The target is ribosomal protein S7 from Candidatus Parvarchaeum acidiphilum ARMAN-4.

Target sequence: MNIVERLISHLMVPGHRGKKHLRTSKLMSGRFSTASNLVENAFDLISKDGLNPLQVLVKAIENSAPREEVMTLLIGGQRLAKQVDTAPIRRVDLALRWIAEGTYQLSATGKKADKALYEILTQAANNQDIAFPISKRVDTERQAASSR

Starting nanobody, numbered sequentially along the chain: QVQLVESGGGVVQTGDSLMLSCTVSGHSLSKLVAGWFRQTPRKQREFVAAIGRAVGAEIYGNSVKGRFTVSRDNAKNMVYLRMNSLKPEDTAVYFCAVNSKLGGILISEDEYDYWGQGTQVTVSS

Backbone model:
Amino acid sequence: MNIVERLISHLMVPGHRGKKHLRTSKLMSGRFSTASNLVENAFDLISKDGLNPLQVLVKAIENSAPREEVMTLLIGGQRLAKQVDTAPIRRVDLALRWIAEGTYQLSATGKKADKALYEILTQAANNQDIAFPISKRVDTERQAASSR
Amino acid sequence: QVQLVESGGGVVQTGDSLMLSCTVSGHSLSKLVAGWFRQTPRKQREFVAAIGRAVGAEIYGNSVKGRFTVSRDNAKNMVYLRMNSLKPEDTAVYFCAVNSKLGGILISEDEYDYWGQGTQVTVSS
Repeated sequence: MNIVERLISHLMVPGHRGKKHLRTSKLMSGRFSTASNLVENAFDLISKDGLNPLQVLVKAIENSAPREEVMTLLIGGQRLAKQVDTAPIRRVDLALRWIAEGTYQLSATGKKADKALYEILTQAANNQDIAFPISKRVDTERQAASSR
Repeated sequence: QVQLVESGGGVVQTGDSLMLSCTVSGHSLSKLVAGWFRQTPRKQREFVAAIGRAVGAEIYGNSVKGRFTVSRDNAKNMVYLRMNSLKPEDTAVYFCAVNSKLGGILISEDEYDYWGQGTQVTVSS
């Protein structure tokens, strides 16, 4: 699955809670078409600004991906937080997840979802702390640093 | 030949405001991505702000966000940087830059193919 298809997949599923889902193949198909159109429209906005949509997406993922995070361990019956390096596959997944979450948070303010995704991608690609995925990455790495 | 000329630099006090201008000649600004960078001695050029071509996305460096505003006037072929709440750390030579060919990442200086000579901004404490 290419990186754009992975982004679409994250935009189709609002939660990452691991809960069981009902089988609704028609709803899943509608979510795919909606998410695909969302990405296409956001890419068109990026292109109209004179930017390369794939370069923006790749850079947004790079800037949103944490290198370190906290893992909780049970040692001697006690919860201990430990700094660990984030695996490469997980880095990309977290970045895409936070891009999707940031898009939906921003769209909840009344902004159209395609405009919200456009802003999140552009802001994250340019390392803007106002973008949810960037702020989330910074917080995640800060928590890891403090868990020495 | 595309040429960029910055103006409006000078010496100001901490907390003051200043507006820089960049006159673009030899190309229509409406077809350009425009940006501002700054440099102090011994440091690499730092991204300050940029504005997209048509939709007009505004991107700011994290150290200036909330204080600086980039804008353009396509009819006058001019790019602006309004700097509010200036700090001594903002002291630098400020450069205007444009990209005439391909869009890319707004914060990367390598994406900009035309540059001005720069204008000095000095913020006294």

All structures and effects on binding described here come from computation, not from experiment.

The first variant changes Ala57 to Ile in the binder's CDR2 loop. The starting design has no reliable placement on the target, so no contacts can be assigned to the alanine. Computed binding goes up sharply, and this variant becomes the baseline. Ile57 lies against the target's Tyr118, Glu119 and Thr122, while its backbone hydrogen-bonds to Asp49 and Tyr118. The larger hydrophobic side chain probably covers a patch of helix that alanine cannot, helping the loop settle.

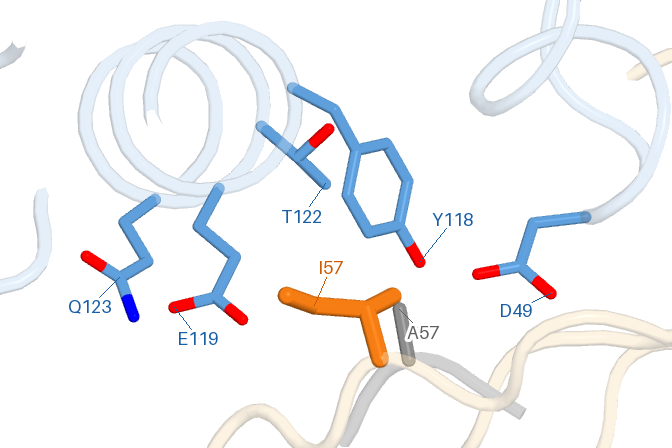
Ala57 to Ile, with the old side chain gray, the new one orange, and target Asp49, Tyr118, Glu119 and Thr122 blue. In every panel, a dashed line is a polar contact in that particular model; the text counts only contacts that most of the models share.

Next, Val55 to Arg in CDR2 is paired with Gly104 to Ser in CDR3. Val55 rests on target Leu45, Asp49 and Tyr118 and bonds to Asp49 through its backbone; Gly104 only grazes target Leu51, Gln55 and Val56. The variant ranks lower and is dropped. Ser104 meets target Gln55, but Arg55 finds no lasting partner, and binder residues 53 and 54 lose backbone hydrogen bonds to Asp49. Arginine may fit poorly where valine sat, though the serine could share the blame.

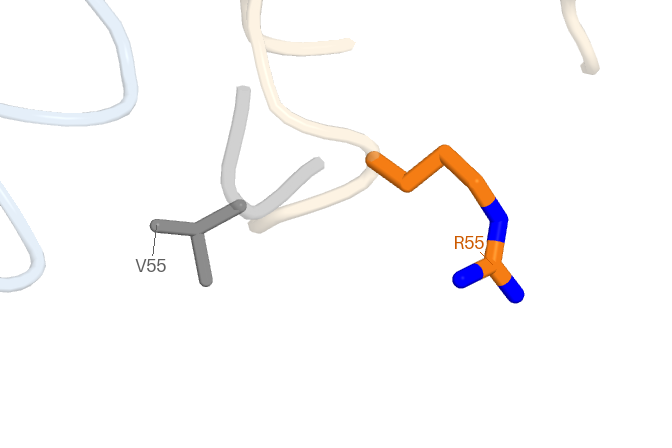
Val55 to Arg, with the old binder overlaid on the new pose and no target residue near enough to draw.

Ile57 to Gly comes with Ile107 to Thr. Ile57 covers the target patch around Tyr118, while Ile107, in CDR3, touches target Asn126 and makes a backbone hydrogen bond to it. Computed binding falls steeply, and the binder has no dependable placement. Removing the side chain that helped at position 57 is a plausible cause, although the threonine's effect cannot be separated.

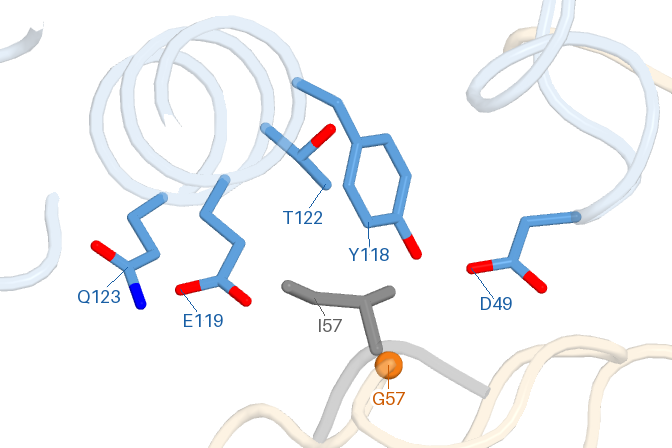
Ile57 to Gly, overlaid on the baseline pose near target Tyr118, Glu119 and Thr122.

Ala54 to Trp is a single substitution in CDR2. The alanine sits against target Lys48, pairs with it backbone to backbone, and also bonds to Asp49 through its main chain. This variant ranks far lower. No convincing complex emerges, which suggests that a bulky indole ring cannot fit where the two backbones run so close.

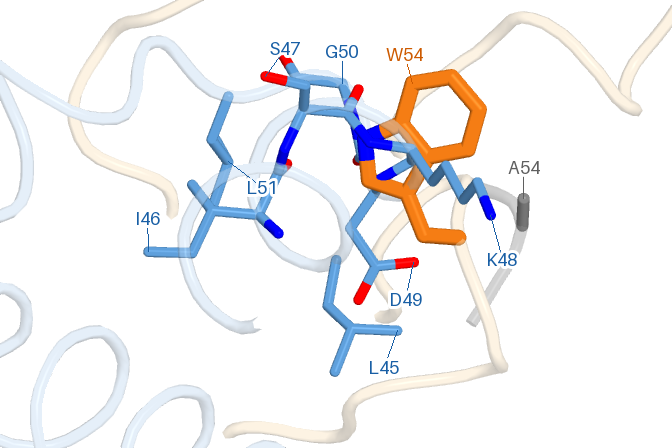
Ala54 to Trp, overlaid on the baseline pose beside target Leu45 through Leu51.

Another variant combines Gly52 to Glu, Val55 to Ile and Leu106 to Ile. Gly52 brushes target Asp49, and Val55 occupies the site formed by Leu45, Asp49 and Tyr118. Leu106, in CDR3, leans on target Leu51 and has a backbone hydrogen bond to Asn126. Computed binding goes down by a wide margin, leaving the pose uncertain. Glutamate could crowd and repel Asp49, but either isoleucine might also be the wrong shape.

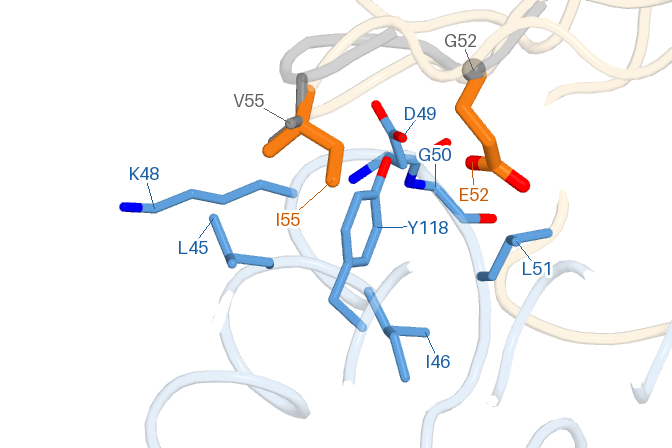
Val55 to Ile and Gly52 to Glu, overlaid on the baseline pose near target Leu45, Asp49 and Tyr118.

Ile57 to Thr and Leu106 to Phe alter two hydrophobic contacts, one with the target's Tyr118 helix and one with its Leu51. The pair ranks far below the baseline and yields no trustworthy pose. Threonine branches like isoleucine but is smaller and polar, whereas phenylalanine needs more room than leucine. Either mismatch could account for the result.

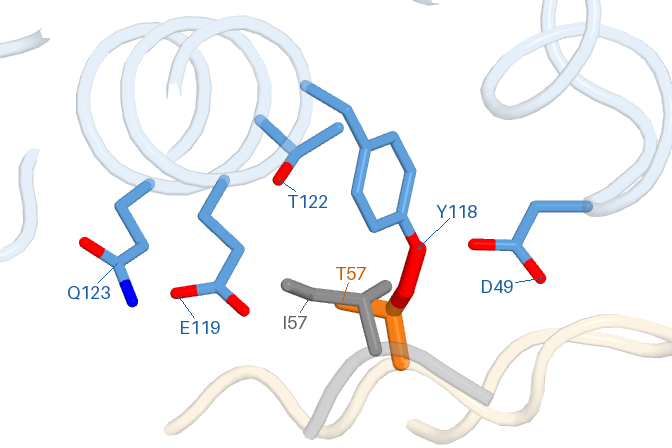
Ile57 to Thr, with target Asp49, Tyr118, Glu119 and Thr122.

Gly56 to Lys is tried with Leu102 to Val. The backbone of Gly56 hydrogen-bonds to target Asp49, and Leu102, in CDR3, lies along the target loop of Gly50, Leu51 and Asn52. Computed binding drops heavily, and the binder cannot be placed with confidence. Glycine allows backbone angles that other residues resist, so lysine may distort the CDR2 turn; the shorter valine may also give up some packing.

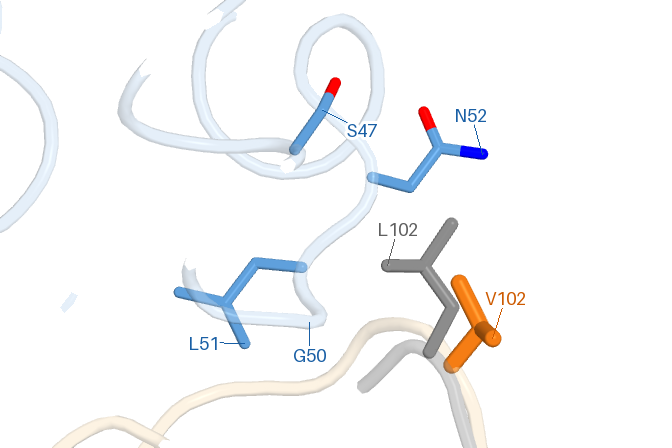
Leu102 to Val, with target Gly50, Leu51 and Asn52.

The next variant changes Arg53 to Glu and Leu102 to Gln. Arg53, in CDR2, hydrogen-bonds to the backbone of target Ser47, touches Asp49 and Gly50, and holds Asp49 through its own backbone. Leu102 again starts against target residues 50 to 52. The variant ranks higher, and both substitutions enter the baseline.

Glu53 gives up the Ser47 bond but keeps the backbone bonds to Asp49, so these evidently do not require arginine. Gln102 still touches target Leu51 and Asn52 and adds a hydrogen bond to the Leu51 backbone, while binder Gly104 gains a backbone bond to target Gln55. An amide may suit the loop's exposed backbone, but neither substitution can be credited alone.

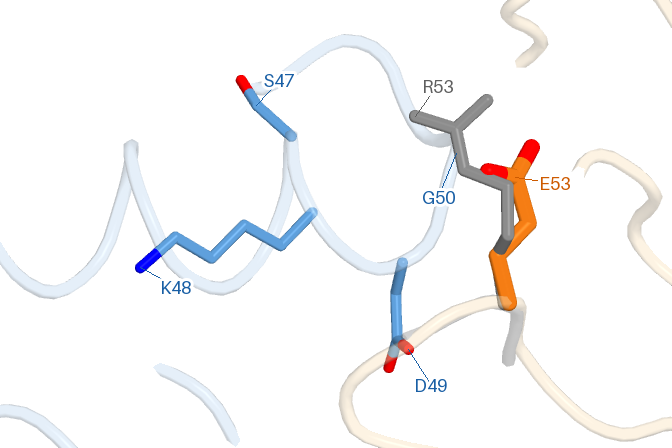
Arg53 to Glu, with target Ser47, Lys48, Asp49 and Gly50.

Ile57 to Leu moves a branch of the side chain without changing its size. In this baseline, Ile57 rests on target Tyr118 and Thr122, with backbone bonds to Asp49 and Tyr118. Computed binding goes down, so isoleucine stays. Leucine keeps Thr122 and Asp49 but loses Tyr118. Nearby, binder Ile59 leaves target Gln123, and binder Tyr60 loses its backbone bond to target Gln128. Shape seems to matter here as well as hydrophobicity.

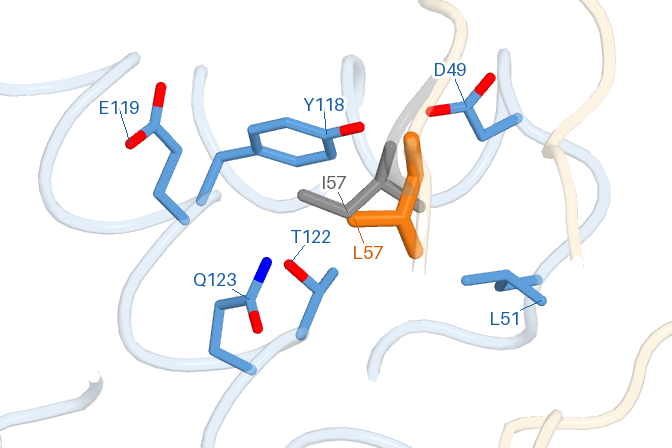
Ile57 to Leu, with target Tyr118, Thr122 and Gln123.

Val55 to Asp replaces the binder side chain that touches target Leu45, Asp49 and Tyr118. It ranks far lower, with no reliable pose. The likely reason is that a carboxylate is costly to shield from water against leucine and tyrosine, especially beside the negative charge of Asp49.

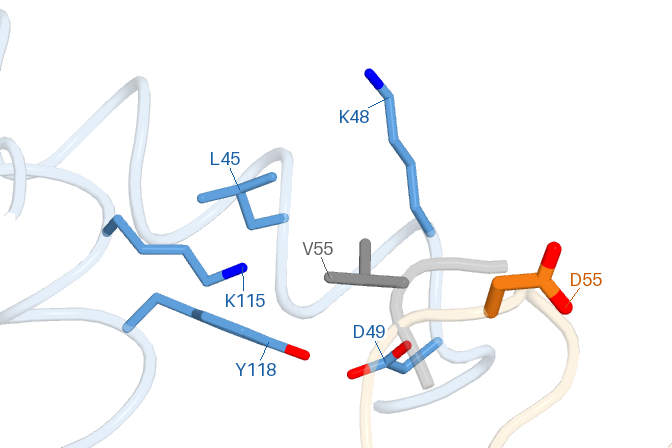
Val55 to Asp, with target Leu45, Asp49, Lys115 and Tyr118.

Gly56 to Lys returns, now with Ile57 to Met. Both original residues bond to target Asp49 through their backbones, and Ile57 also engages Tyr118 and Thr122. There is a large fall in computed binding. Lys56 hardly reaches Asp49, Met57 retains only Thr122, and binder Val55 slips off target Leu45. The lost backbone bonds suggest that the turn has shifted, which either substitution could cause.

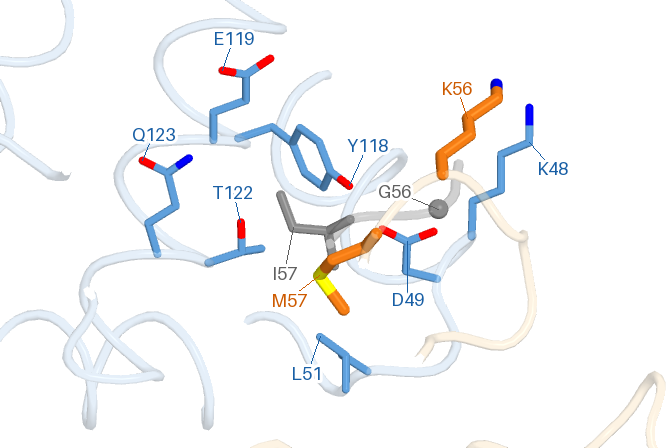
Ile57 to Met and Gly56 to Lys, with target Asp49, Tyr118 and Thr122.

Gly52 to Ala adds a methyl group to a binder residue that only skims target Asp49. The variant ranks far lower. Alanine does press against Asp49, but binder Glu53 loses a backbone bond to that residue, binder Val33 leaves target Gly50, and binder Val55 leaves target Leu45. The methyl probably acts as a wedge, gaining a contact at the expense of its neighbors.

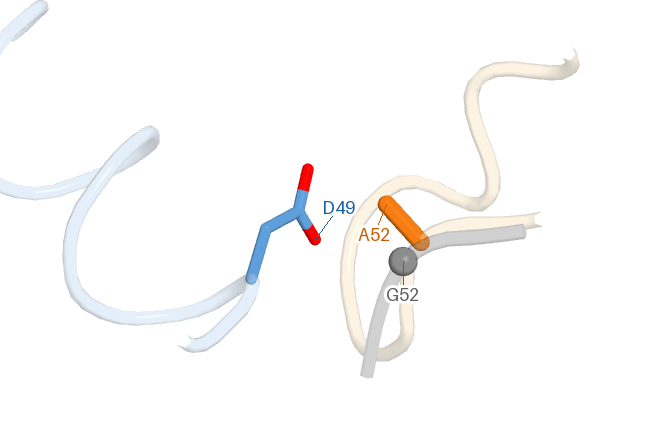
Gly52 to Ala, beside target Asp49.

In CDR3, Gly104 to Asn changes a residue whose backbone hydrogen-bonds to target Gln55. Computed binding goes down sharply, and no clear pose remains to explain why. Limited space or a need for glycine's flexibility would fit both this result and the milder decline of the earlier variant carrying serine.

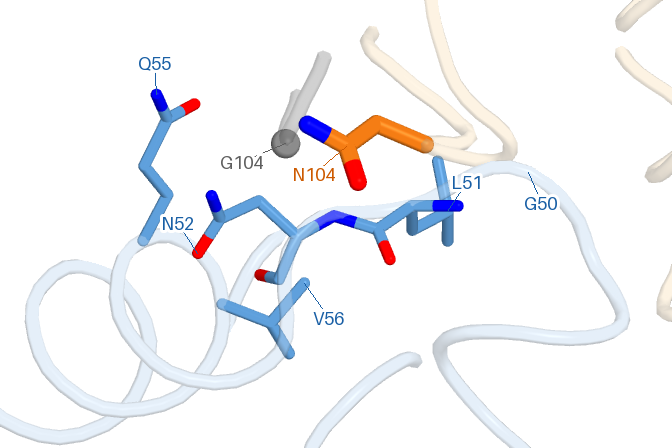
Gly104 to Asn, overlaid on the baseline pose near target Leu51, Asn52, Gln55 and Val56.

Gly56 to Ala is combined with Lys101 to Leu. Gly56 supplies a backbone bond to target Asp49, while Lys101, in CDR3, has only glancing contact with target Gly50. This variant ranks far below the baseline, and its placement is unresolved. Even a small side chain may disturb the turn at position 56, although an effect of the leucine on CDR3 cannot be excluded.

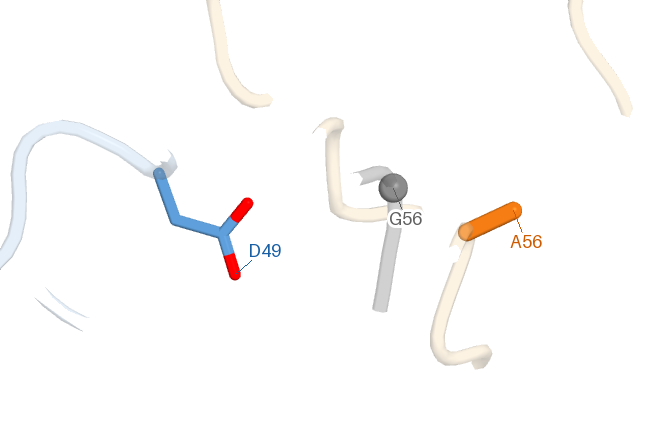
Gly56 to Ala, beside target Asp49.

Three substitutions come together in CDR1: Lys31 to Arg, Leu32 to Phe and Ala34 to Val. None of the original residues has a persistent target contact. Computed binding goes up, and all three join the baseline.

Arg31 lies against target Lys48 and hydrogen-bonds to its backbone, Phe32 lightly touches Asp49 and Gly50, and Val34 has no stable contact. Binder Val33 moves from target Gly50 to Leu51, and framework Lys65 forms a salt bridge with target Asp129. Binder Gln102 picks up Gly50 as Glu53 releases it, but loses its bond to the Leu51 backbone. Arginine's reach and hydrogen-bond donors offer one explanation; repacking of CDR1 by the other two substitutions offers another.

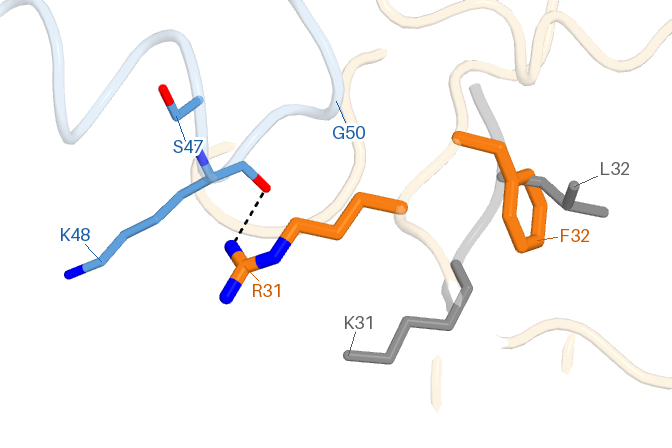
Lys31 to Arg and Leu32 to Phe, with target Ser47, Lys48 and Gly50.

Back in CDR2, a variant changes Glu53 to Gln, Val55 to Thr and Gly56 to Asn. All three original residues make backbone bonds to target Asp49, and Val55 also contacts Leu45 and Tyr118. It ranks much lower. Gln53 touches Lys48 and keeps part of the hold on Asp49, while Thr55 hydrogen-bonds to Tyr118 but loses Leu45 and Asp49. Asn56 has no lasting contact, and binder Arg31 and Val33 also disengage. The new hydrogen bond apparently cannot make up for the loosened network around Asp49.

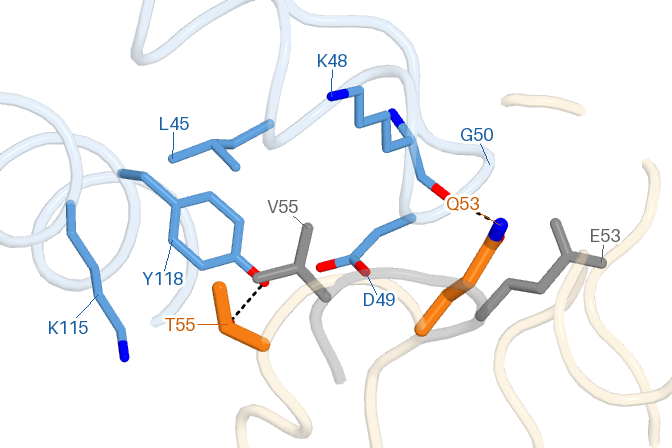
Val55 to Thr and Glu53 to Gln, with target Leu45, Lys48, Asp49 and Tyr118.

Glu53 to Leu is paired with Leu106 to Glu. Glu53 sits against target Asp49 and bonds to it through the backbone; Leu106 touches target Leu51 and Asn126, with a backbone bond to the latter. Computed binding falls far, and no credible pose is found. Placing a charge against Leu51 is a likely cost, though leucine at position 53 may contribute.

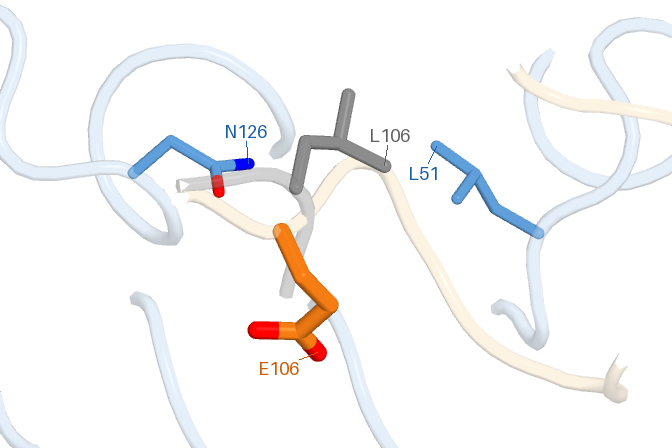
Leu106 to Glu, overlaid on the baseline pose near target Leu51 and Asn126.

The best design is therefore the baseline carrying Lys31 to Arg, Leu32 to Phe, Ala34 to Val, Arg53 to Glu, Ala57 to Ile and Leu102 to Gln. It ranks far higher than the start, and its interface is predicted with confidence.

Final sequence: QVQLVESGGGVVQTGDSLMLSCTVSGHSLSRFVVGWFRQTPRKQREFVAAIGEAVGIEIYGNSVKGRFTVSRDNAKNMVYLRMNSLKPEDTAVYFCAVNSKQGGILISEDEYDYWGQGTQVTVSS

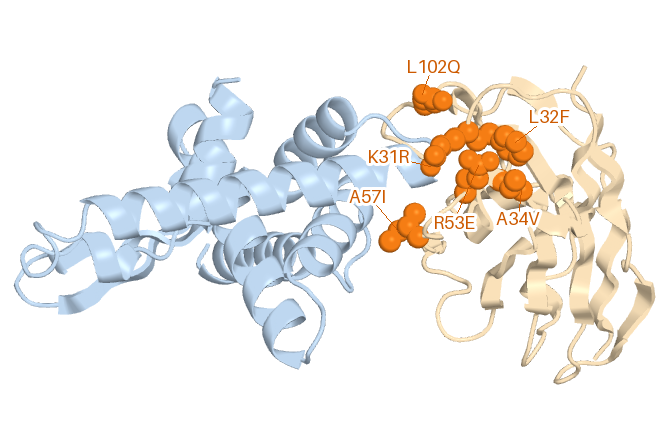
The whole final complex, with the target pale blue, the binder pale orange, and side chains that differ from the start as orange spheres.

The predictions favor a binder whose CDR2 backbone, from residue 53 to 57, wraps closely around target Asp49. That appears to call for small residues: glycine at 52, alanine at 54 and probably glycine at 56, which is never changed alone. Hydrophobic side chains complete the fit, with Val55 against target Leu45 and Tyr118, and Ile57 against Tyr118, Glu119 and Thr122. Isoleucine at 57 is the best-supported choice, outranking both alanine and leucine in single substitutions.

Around this core, the favored design reaches target Lys48 with Arg31, the target's Gly50 to Asn52 loop with Val33, Gln102 and Gly103, and target Leu51 and Asn126 with Leu106. It keeps glycine at 104, whose backbone now bonds to Asn126. Binder Ile59, Tyr60 and Lys65 extend the interface toward target Gln128 and Asp129. Apart from Gly104, these outer positions are changed only in groups or not at all, so their preferences are less certain, as is that for glutamate at 53. The predictions argue against added bulk at 52, 54 and 104, against negative charge at 55 and perhaps 106, and against gaining a side-chain contact at the cost of the backbone hydrogen bonds to Asp49.